# Designing a nanobody against a DUF771 protein

How does a binder grip a surface where charged, polar and oily groups lie side by side? The site on this DUF771 domain-containing protein from Staphylococcaceae mixes all three across its helices and loops. Covering a nonpolar group is generally favorable, but covering a polar one strips away water, a cost that a hydrogen bond or an opposite charge must repay.

Target sequence: MQKLTATIPIPENYVMITKVEYEELQKNTLLGKYLTLQGLVELTGKSKPWLDEKLLSHPRRMKDIESFTHFPQSRGDKWAFKEKEMRDYLDKNFLDILRG

Starting nanobody: EVQLVESGGGVVQPGRSLRLSCAASGFPISIYVVHWVRQAPGKGLEWIGNIMPLGVTNYNPSLKSLVTISRDDSTNTLYLQMNSLRAEDTAIYYCARELASDEYTGGRLDDLYYWGKGTLVTVSS

The predicted pose of the binder on its target:
Amino acid sequence: MQKLTATIPIPENYVMITKVEYEELQKNTLLGKYLTLQGLVELTGKSKPWLDEKLLSHPRRMKDIESFTHFPQSRGDKWAFKEKEMRDYLDKNFLDILRG
Amino acid sequence: EVQLVESGGGVVQPGRSLRLSCAASGFPISIYVVHWVRQAPGKGLEWIGNIMPLGVTNYNPSLKSLVTISRDDSTNTLYLQMNSLRAEDTAIYYCARELASDEYTGGRLDDLYYWGKGTLVTVSS
Repeated sequence: MQKLTATIPIPENYVMITKVEYEELQKNTLLGKYLTLQGLVELTGKSKPWLDEKLLSHPRRMKDIESFTHFPQSRGDKWAFKEKEMRDYLDKNFLDILRG
Repeated sequence: EVQLVESGGGVVQPGRSLRLSCAASGFPISIYVVHWVRQAPGKGLEWIGNIMPLGVTNYNPSLKSLVTISRDDSTNTLYLQMNSLRAEDTAIYYCARELASDEYTGGRLDDLYYWGKGTLVTVSS
């Protein structure tokens, strides 16, 4: 069976997600599966400046996390990270991140 | 590391136009909110405007008719176009970026964490 990808304009207040992602959100509470930026601060024990410099604005690490990270696009929009994927990434890369 | 470098300043005659550049490195300029701010001699900081990740610009209402902010994602560069310059536009012009945040601030100066060194614009006859 072929997968079909529709190309449509995305209105300003909408995002595109796959059917698989949509179904996962329907089955799970969003709060139980995603971290906010404040949640990431609490998880790591690191300050927002530290996280910005070492992770969120780091050229390599920013690319590493983009598949499970939502970057805010407008007022009222928030950072969101898939919790499992972020925890796994941090566990595997902890020492490298601390070194800078 | 995050760096912002302003250029294009200099001495310019009143009534002329000037375009300033802000070269960003260490982050994609298209993903973060970046601002222009100026400081006239002996004065406080004055917010000029910003550009959002989706390209929407916001301006200080008092400067809106005089300035245009734009961005070139392929060169990772922010621009400030200024028209009809006057002596009161003499200032050090900075570009500045907010820290990653759960909400964009809409121009509060206290939330600007990364700053360039500034470029001086002198409007003099």

Numbering is sequential along each chain and follows no antibody scheme. All structures and effects on binding here are computed by a model rather than measured. Each variant is compared with its parent, the best design so far. CDR1, CDR2 and CDR3 are the nanobody's binding loops.

## 1. D102I

D102I, in CDR3, is predicted to weaken binding greatly. The parent's aspartate rests against target K78, whereas the variant cannot be placed reliably. Losing a negative charge beside that lysine is a plausible cause, and the aspartate stays.

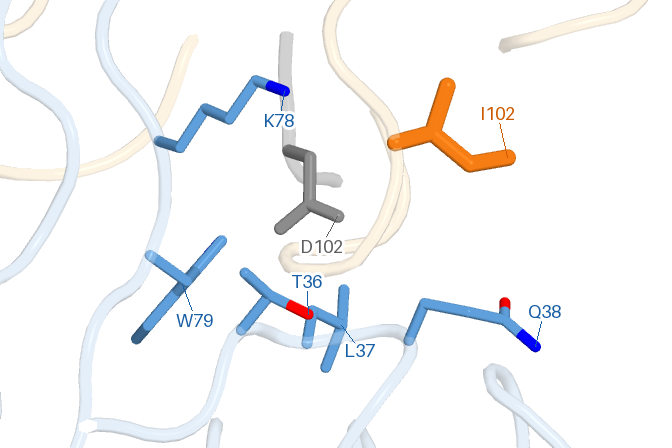
D102I overlaid on the parent's pose near target L37, K78 and W79, with the old side chain gray, the new one orange and target residues blue. The close-ups each come from a single predicted structure, whose polar contacts are dashed; some don't hold up in repeat predictions, and the text doesn't count them.

## 2. I31T and S101R

With I31T in CDR1 and S101R in CDR3, the variant scores below the parent. Originally, I31 lies against target F71, and the backbone of S101 hydrogen-bonds to target W79. The variant's pose is too uncertain to show which substitution matters, and neither is kept.

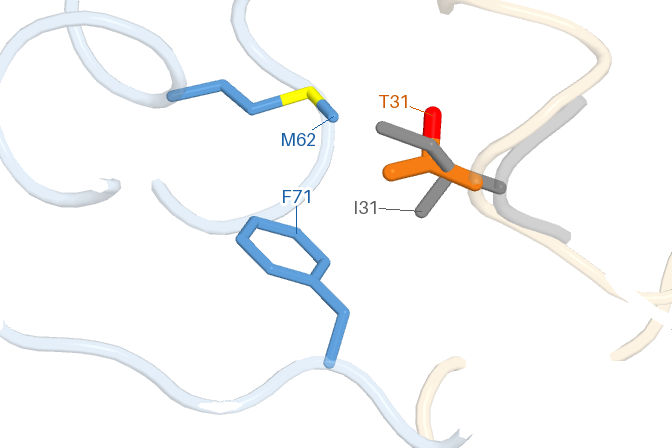
I31T beside target M62 and F71.

## 3. Y104V

Y104V, in CDR3, is predicted to weaken binding. The tyrosine hydrogen-bonds to the backbone of target P72 and contacts both P72 and S74, while valine only grazes S74. The shorter side chain, with no hydroxyl, probably offers this loop too little, so the parent stands.

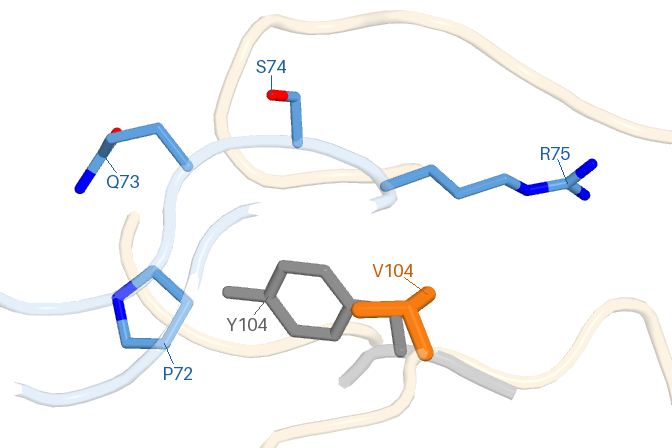
Y104V along the target loop from P72 to R75.

## 4. P28F and I31R

Together, the CDR1 substitutions P28F and I31R are predicted to strengthen binding greatly. Where proline meets only target M62, phenylalanine spreads across P59, M62 and K63. Arginine preserves the contact with target F71, reaches M62 and forms a salt bridge with E66. Its hydrocarbon stem and charged tip appear well suited to a nonpolar patch bordered by an acid.

Contacts with target S57 also rearrange: binder F27 and Y32 settle against it, Y32 shifts its hydrogen bond to the serine's backbone, and binder R97 loses its bond. The gain cannot be divided between the substitutions, and both carry forward.

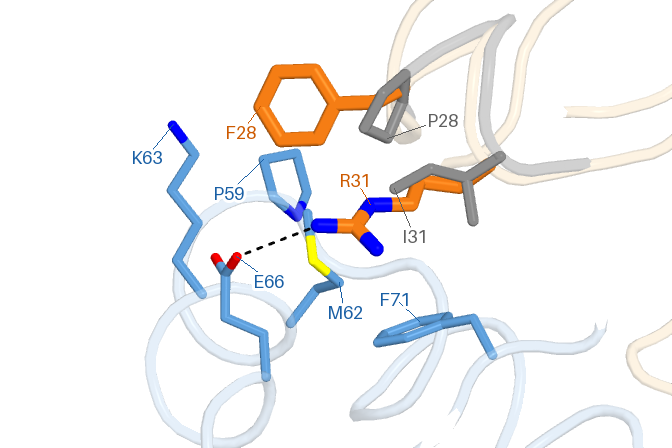
P28F and I31R with target P59, M62, K63, E66 and F71.

## 5. L54N

The CDR2 variant L54N scores above the parent and replaces it. Leucine simply leans on target Q73; asparagine keeps that contact and adds a hydrogen bond between the two backbones. Since this bond uses no side-chain atoms, asparagine may help by favoring a suitable loop shape.

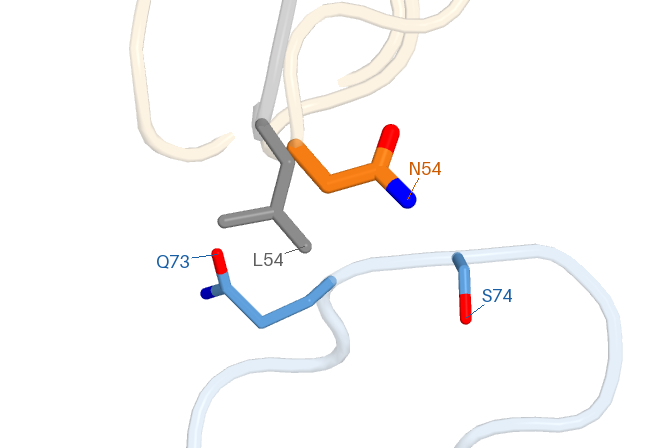
L54N next to target Q73 and S74.

## 6. M52E and P53A

Pairing M52E with P53A in CDR2 is predicted to weaken binding, and the pair is dropped. Methionine sits against target S74, whereas glutamate only skims Q73, S74 and R75. Alanine retains proline's contact with target Q73. Either looser packing or a more flexible loop could be responsible.

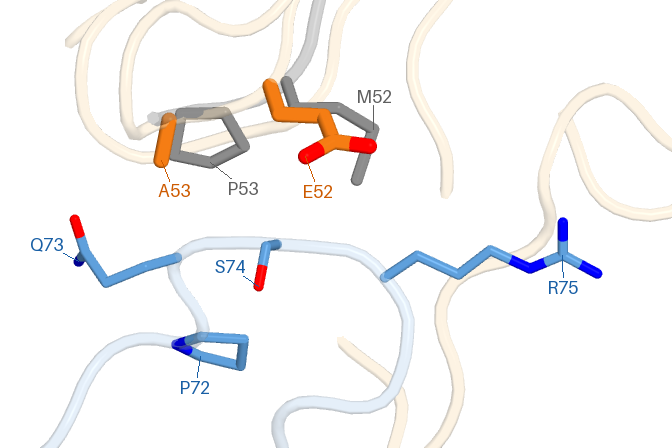
M52E and P53A facing target P72, Q73, S74 and R75.

## 7. S101K and Y113F

S101K and Y113F, both in CDR3, give a variant that scores below the parent. The backbone hydrogen bond from position 101 to target W79 survives, as does the contact from position 113 to target P49. The contacts leave the decline unexplained, and neither substitution is retained.

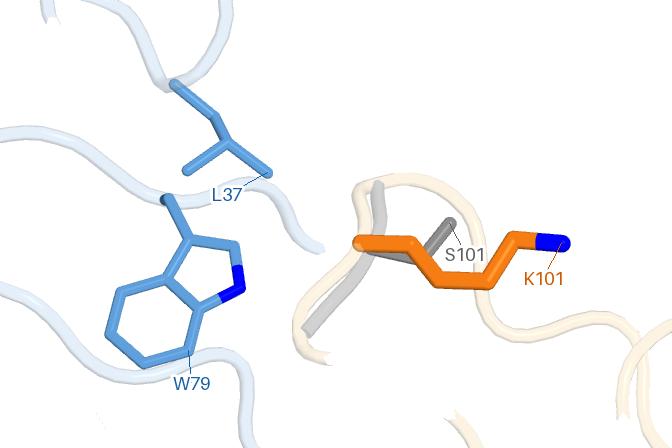
S101K near target L37 and W79.

## 8. F27Y and R97H

F27Y in CDR1 and R97H in CDR3 are together predicted to weaken binding sharply. Tyrosine meets target S57 as phenylalanine does. Histidine, however, replaces arginine's salt bridge to target D52 with a hydrogen bond, and binder Y114 loses its hold on D52 too. A shorter, mostly neutral partner for this acid is a plausible cause, although F27Y may contribute. The parent stays.

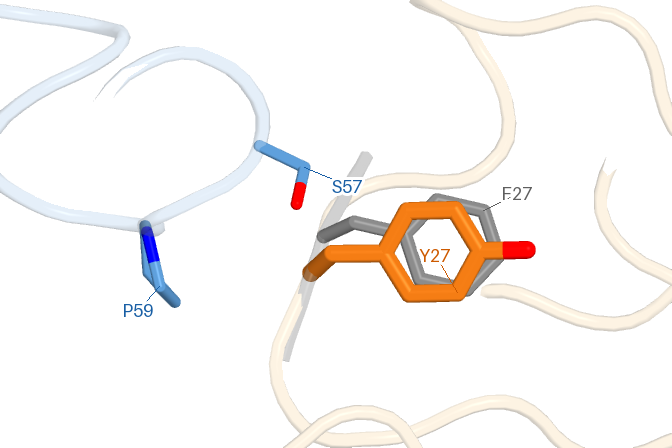
F27Y beside target S57 and P59.

## 9. E103D

E103D, in CDR3, scores about level with the parent and is not adopted. Neither acid makes a lasting contact with the target, which may be why removing one methylene group matters so little.

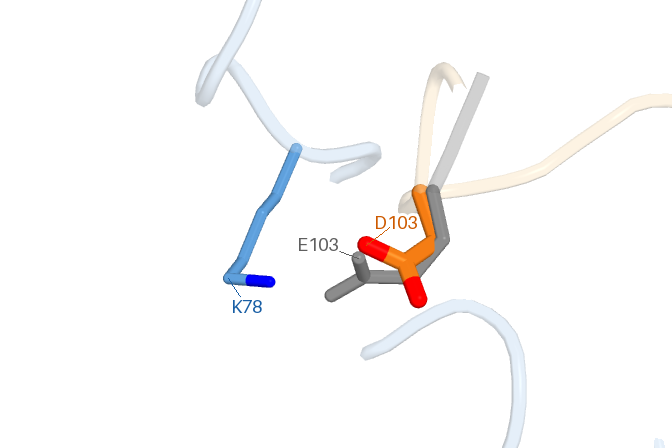
E103D with target K78.

## 10. Y104D and D110E

The CDR3 pair Y104D and D110E leaves predicted binding essentially unchanged and is not kept. In this parent, Y104 only brushes target R75, so it may have less to lose than in variant 3. Aspartate forms a salt bridge with R75, while position 110 stays disengaged. Elsewhere, binder D102 gains a backbone hydrogen bond to target K78 as binder S101 loses its own to target W79. A new salt bridge need not bring a net gain.

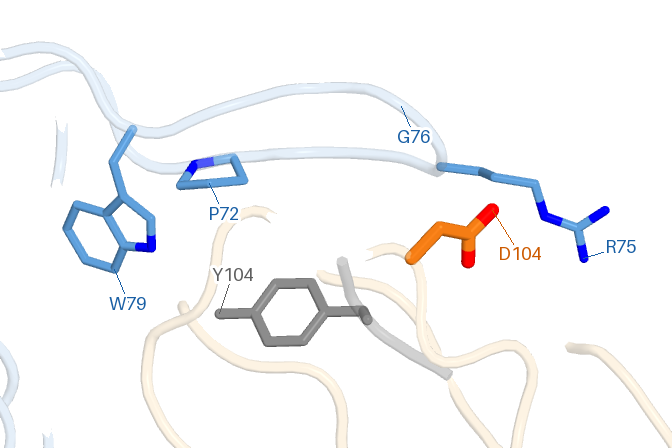
Y104D among target P72, R75, G76 and W79.

## 11. Y113H

With Y113H in CDR3, the design scores about the same as the parent. Both rings rest on target P49, suggesting that this contact does not specifically require tyrosine. The parent keeps Y113.

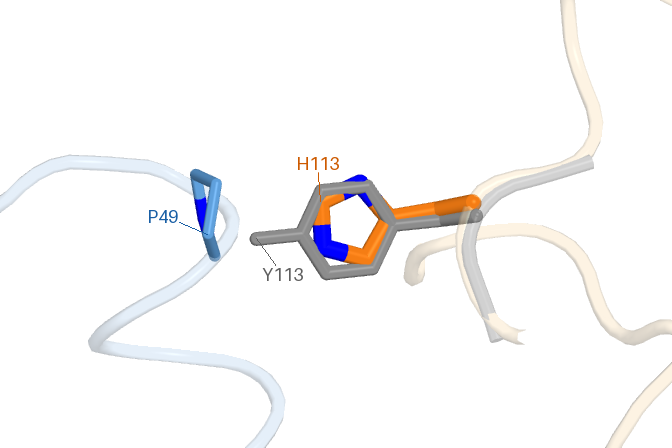
Y113H beside target P49.

## 12. F27L and E103D

Combining F27L in CDR1 with E103D in CDR3 is predicted to weaken binding greatly, and both are discarded. Leucine scarcely reaches target S57, which phenylalanine lies against, and binder F28 loses contact with target P59. Position 103 still has no stable partner. Because E103D alone is neutral in this parent, F27L is the likely cause; the aromatic ring may help position its neighbor.

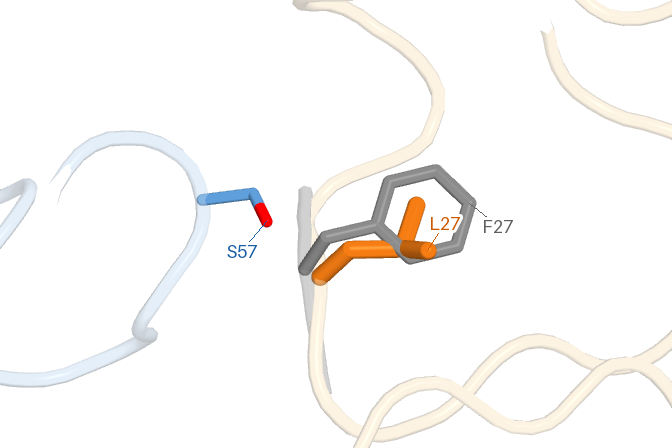
F27L next to target S57.

## 13. M52E and R108I

M52E in CDR2 and R108I in CDR3 are jointly predicted to strengthen binding, and both enter the parent. Glutamate maintains methionine's contact with target S74. Isoleucine lightly touches target R75, where the old arginine has no persistent contact. Binder V33 and E98 now meet R75 too, and binder N54 gains a hydrogen bond to the backbone of target Q73.

Adding an acid and removing a base may make the binder more hospitable to the positive R75. M52E also appears in variant 6, with the opposite outcome, so its companion seems to matter. Neither substitution is tested alone.

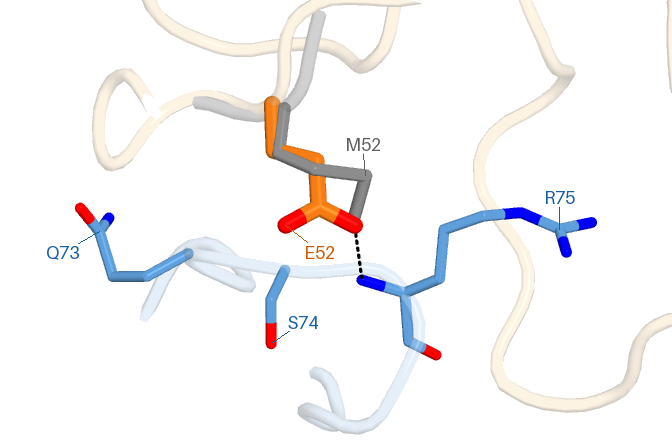
M52E with target Q73, S74 and R75.

## 14. E103D and G106D

Making E103D and G106D in CDR3 has little effect on predicted binding. Neither original residue engages the target steadily; afterward, D103 just grazes target K48 and D106 remains unpaired. Extra negative charge without a partner seems to add nothing, and the parent stands.

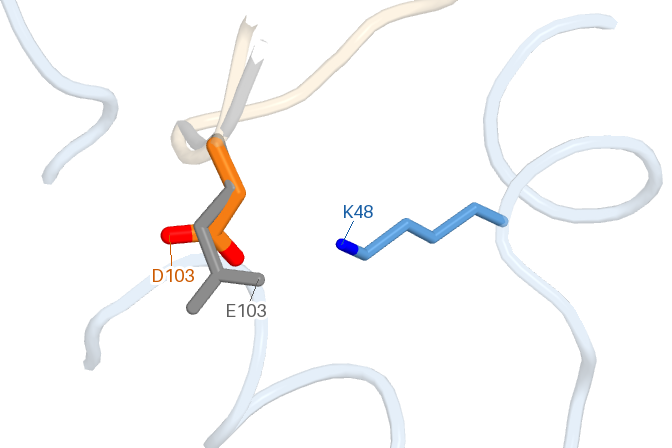
E103D near target K48.

## 15. E98P and T105S

The variant carrying E98P and T105S in CDR3 scores below the parent and is set aside. Proline gives up glutamate's packing and salt bridge with target R75 for a faint touch on target D52. Position 105, previously free, only brushes R75. Binder V33 also loses R75, and binder Y32 loses its hydrogen bonds to the backbone of target L56 and S57. Lost charge pairing or a reshaped loop could explain this, though T105S is not excluded.

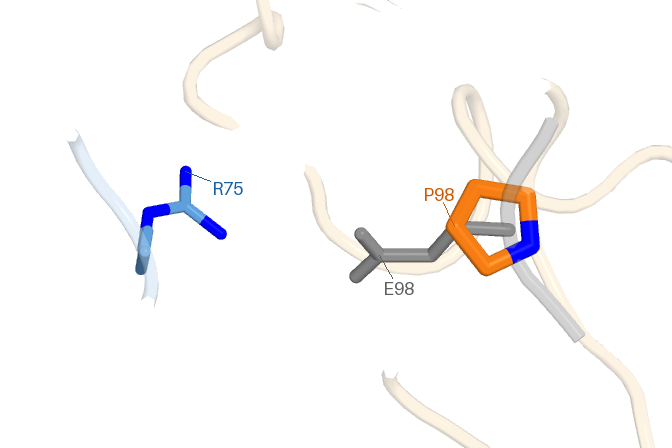
E98P with target R75.

## 16. Y113P and Y114W

Y113P and Y114W, at the end of CDR3, score roughly even with the parent. Proline abandons target P49, and tryptophan lies against target D52 without tyrosine's hydrogen bond. Binder D111 loses its salt bridge to target R75, while binder R97 gains a hydrogen bond to target S57. These changes may offset each other or matter little; neither substitution is kept.

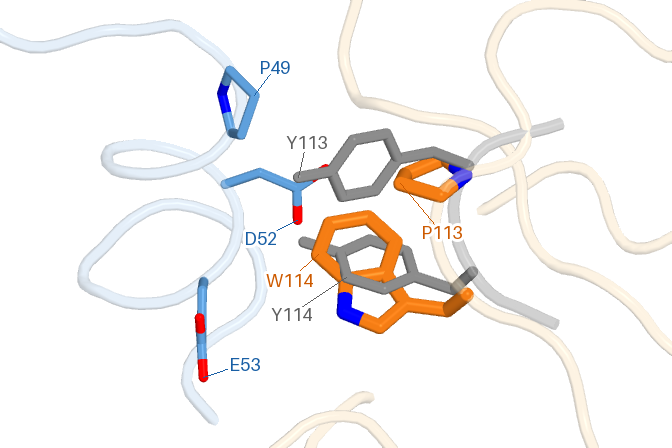
Y113P and Y114W near target P49, D52 and E53.

## 17. R31K and P53A

R31K in CDR1, with P53A in CDR2, is predicted to weaken binding. Lysine keeps arginine's contacts with target E66 and F71 and adds M62. Alanine stays on target Q73 and gains a backbone hydrogen bond there, as binder N54 loses a bond to the same residue. The contacts offer no clear explanation. P53A also accompanies the decline in variant 6, hinting that proline's rigidity helps, but it is never isolated.

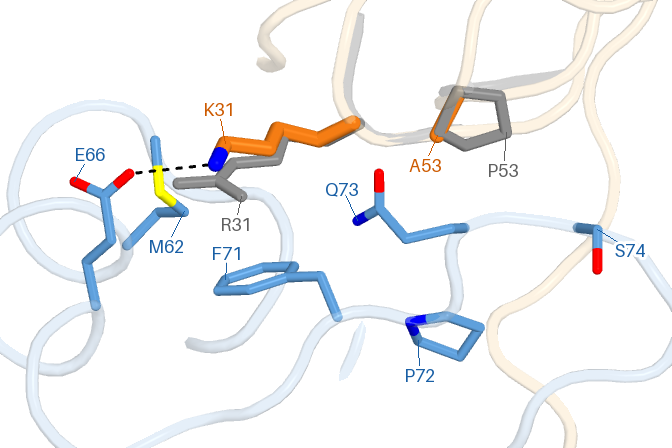
R31K and P53A with target M62, E66, F71 and Q73.

## What this target wants

The best design is variant 13, which carries P28F, I31R, M52E, L54N and R108I. It scores far above the starting nanobody, and its interface is predicted with confidence.

Final nanobody: EVQLVESGGGVVQPGRSLRLSCAASGFFISRYVVHWVRQAPGKGLEWIGNIEPNGVTNYNPSLKSLVTISRDDSTNTLYLQMNSLRAEDTAIYYCARELASDEYTGGILDDLYYWGKGTLVTVSS

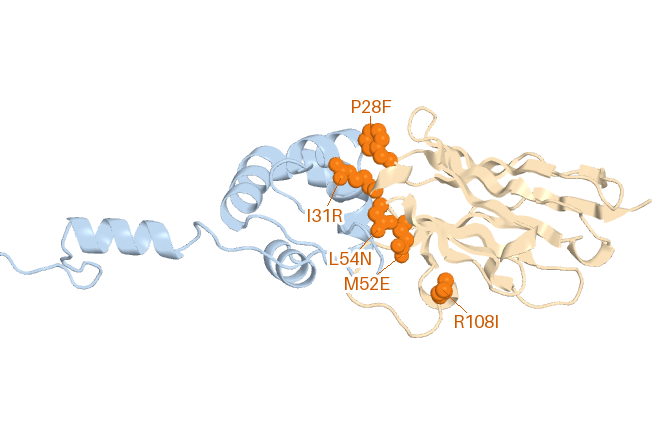
The final complex, with the target pale blue, the nanobody pale orange and side chains that differ from the start as orange spheres.

In CDR1, the predictions favor aromatic rings and a long, positive side chain. Binder F27 lies on target S57, binder F28 covers target P59, M62 and K63, and binder R31 spans target F71 and E66. Binder Y32, never varied, bonds to the target backbone and meets target W79. In CDR2, the favored arrangement is polar E52 and N54 around a rigid P53, facing target Q73 and S74.

In CDR3, the predictions favor matched charges: arginine at 97 for target D52, glutamate at 98 for target R75, and aspartate at 102 beside target K78. Uncharged I108 is favored in combination with E52. Binder positions 103, 113 and 114 tolerate some change.

The predictions argue against trading the ring at binder position 27 for leucine, or placing isoleucine at 102 or valine at 104. With less certainty, because the evidence comes from paired substitutions, they also disfavor a positive side chain at 101 and the loss of binder P53, R97 or E98.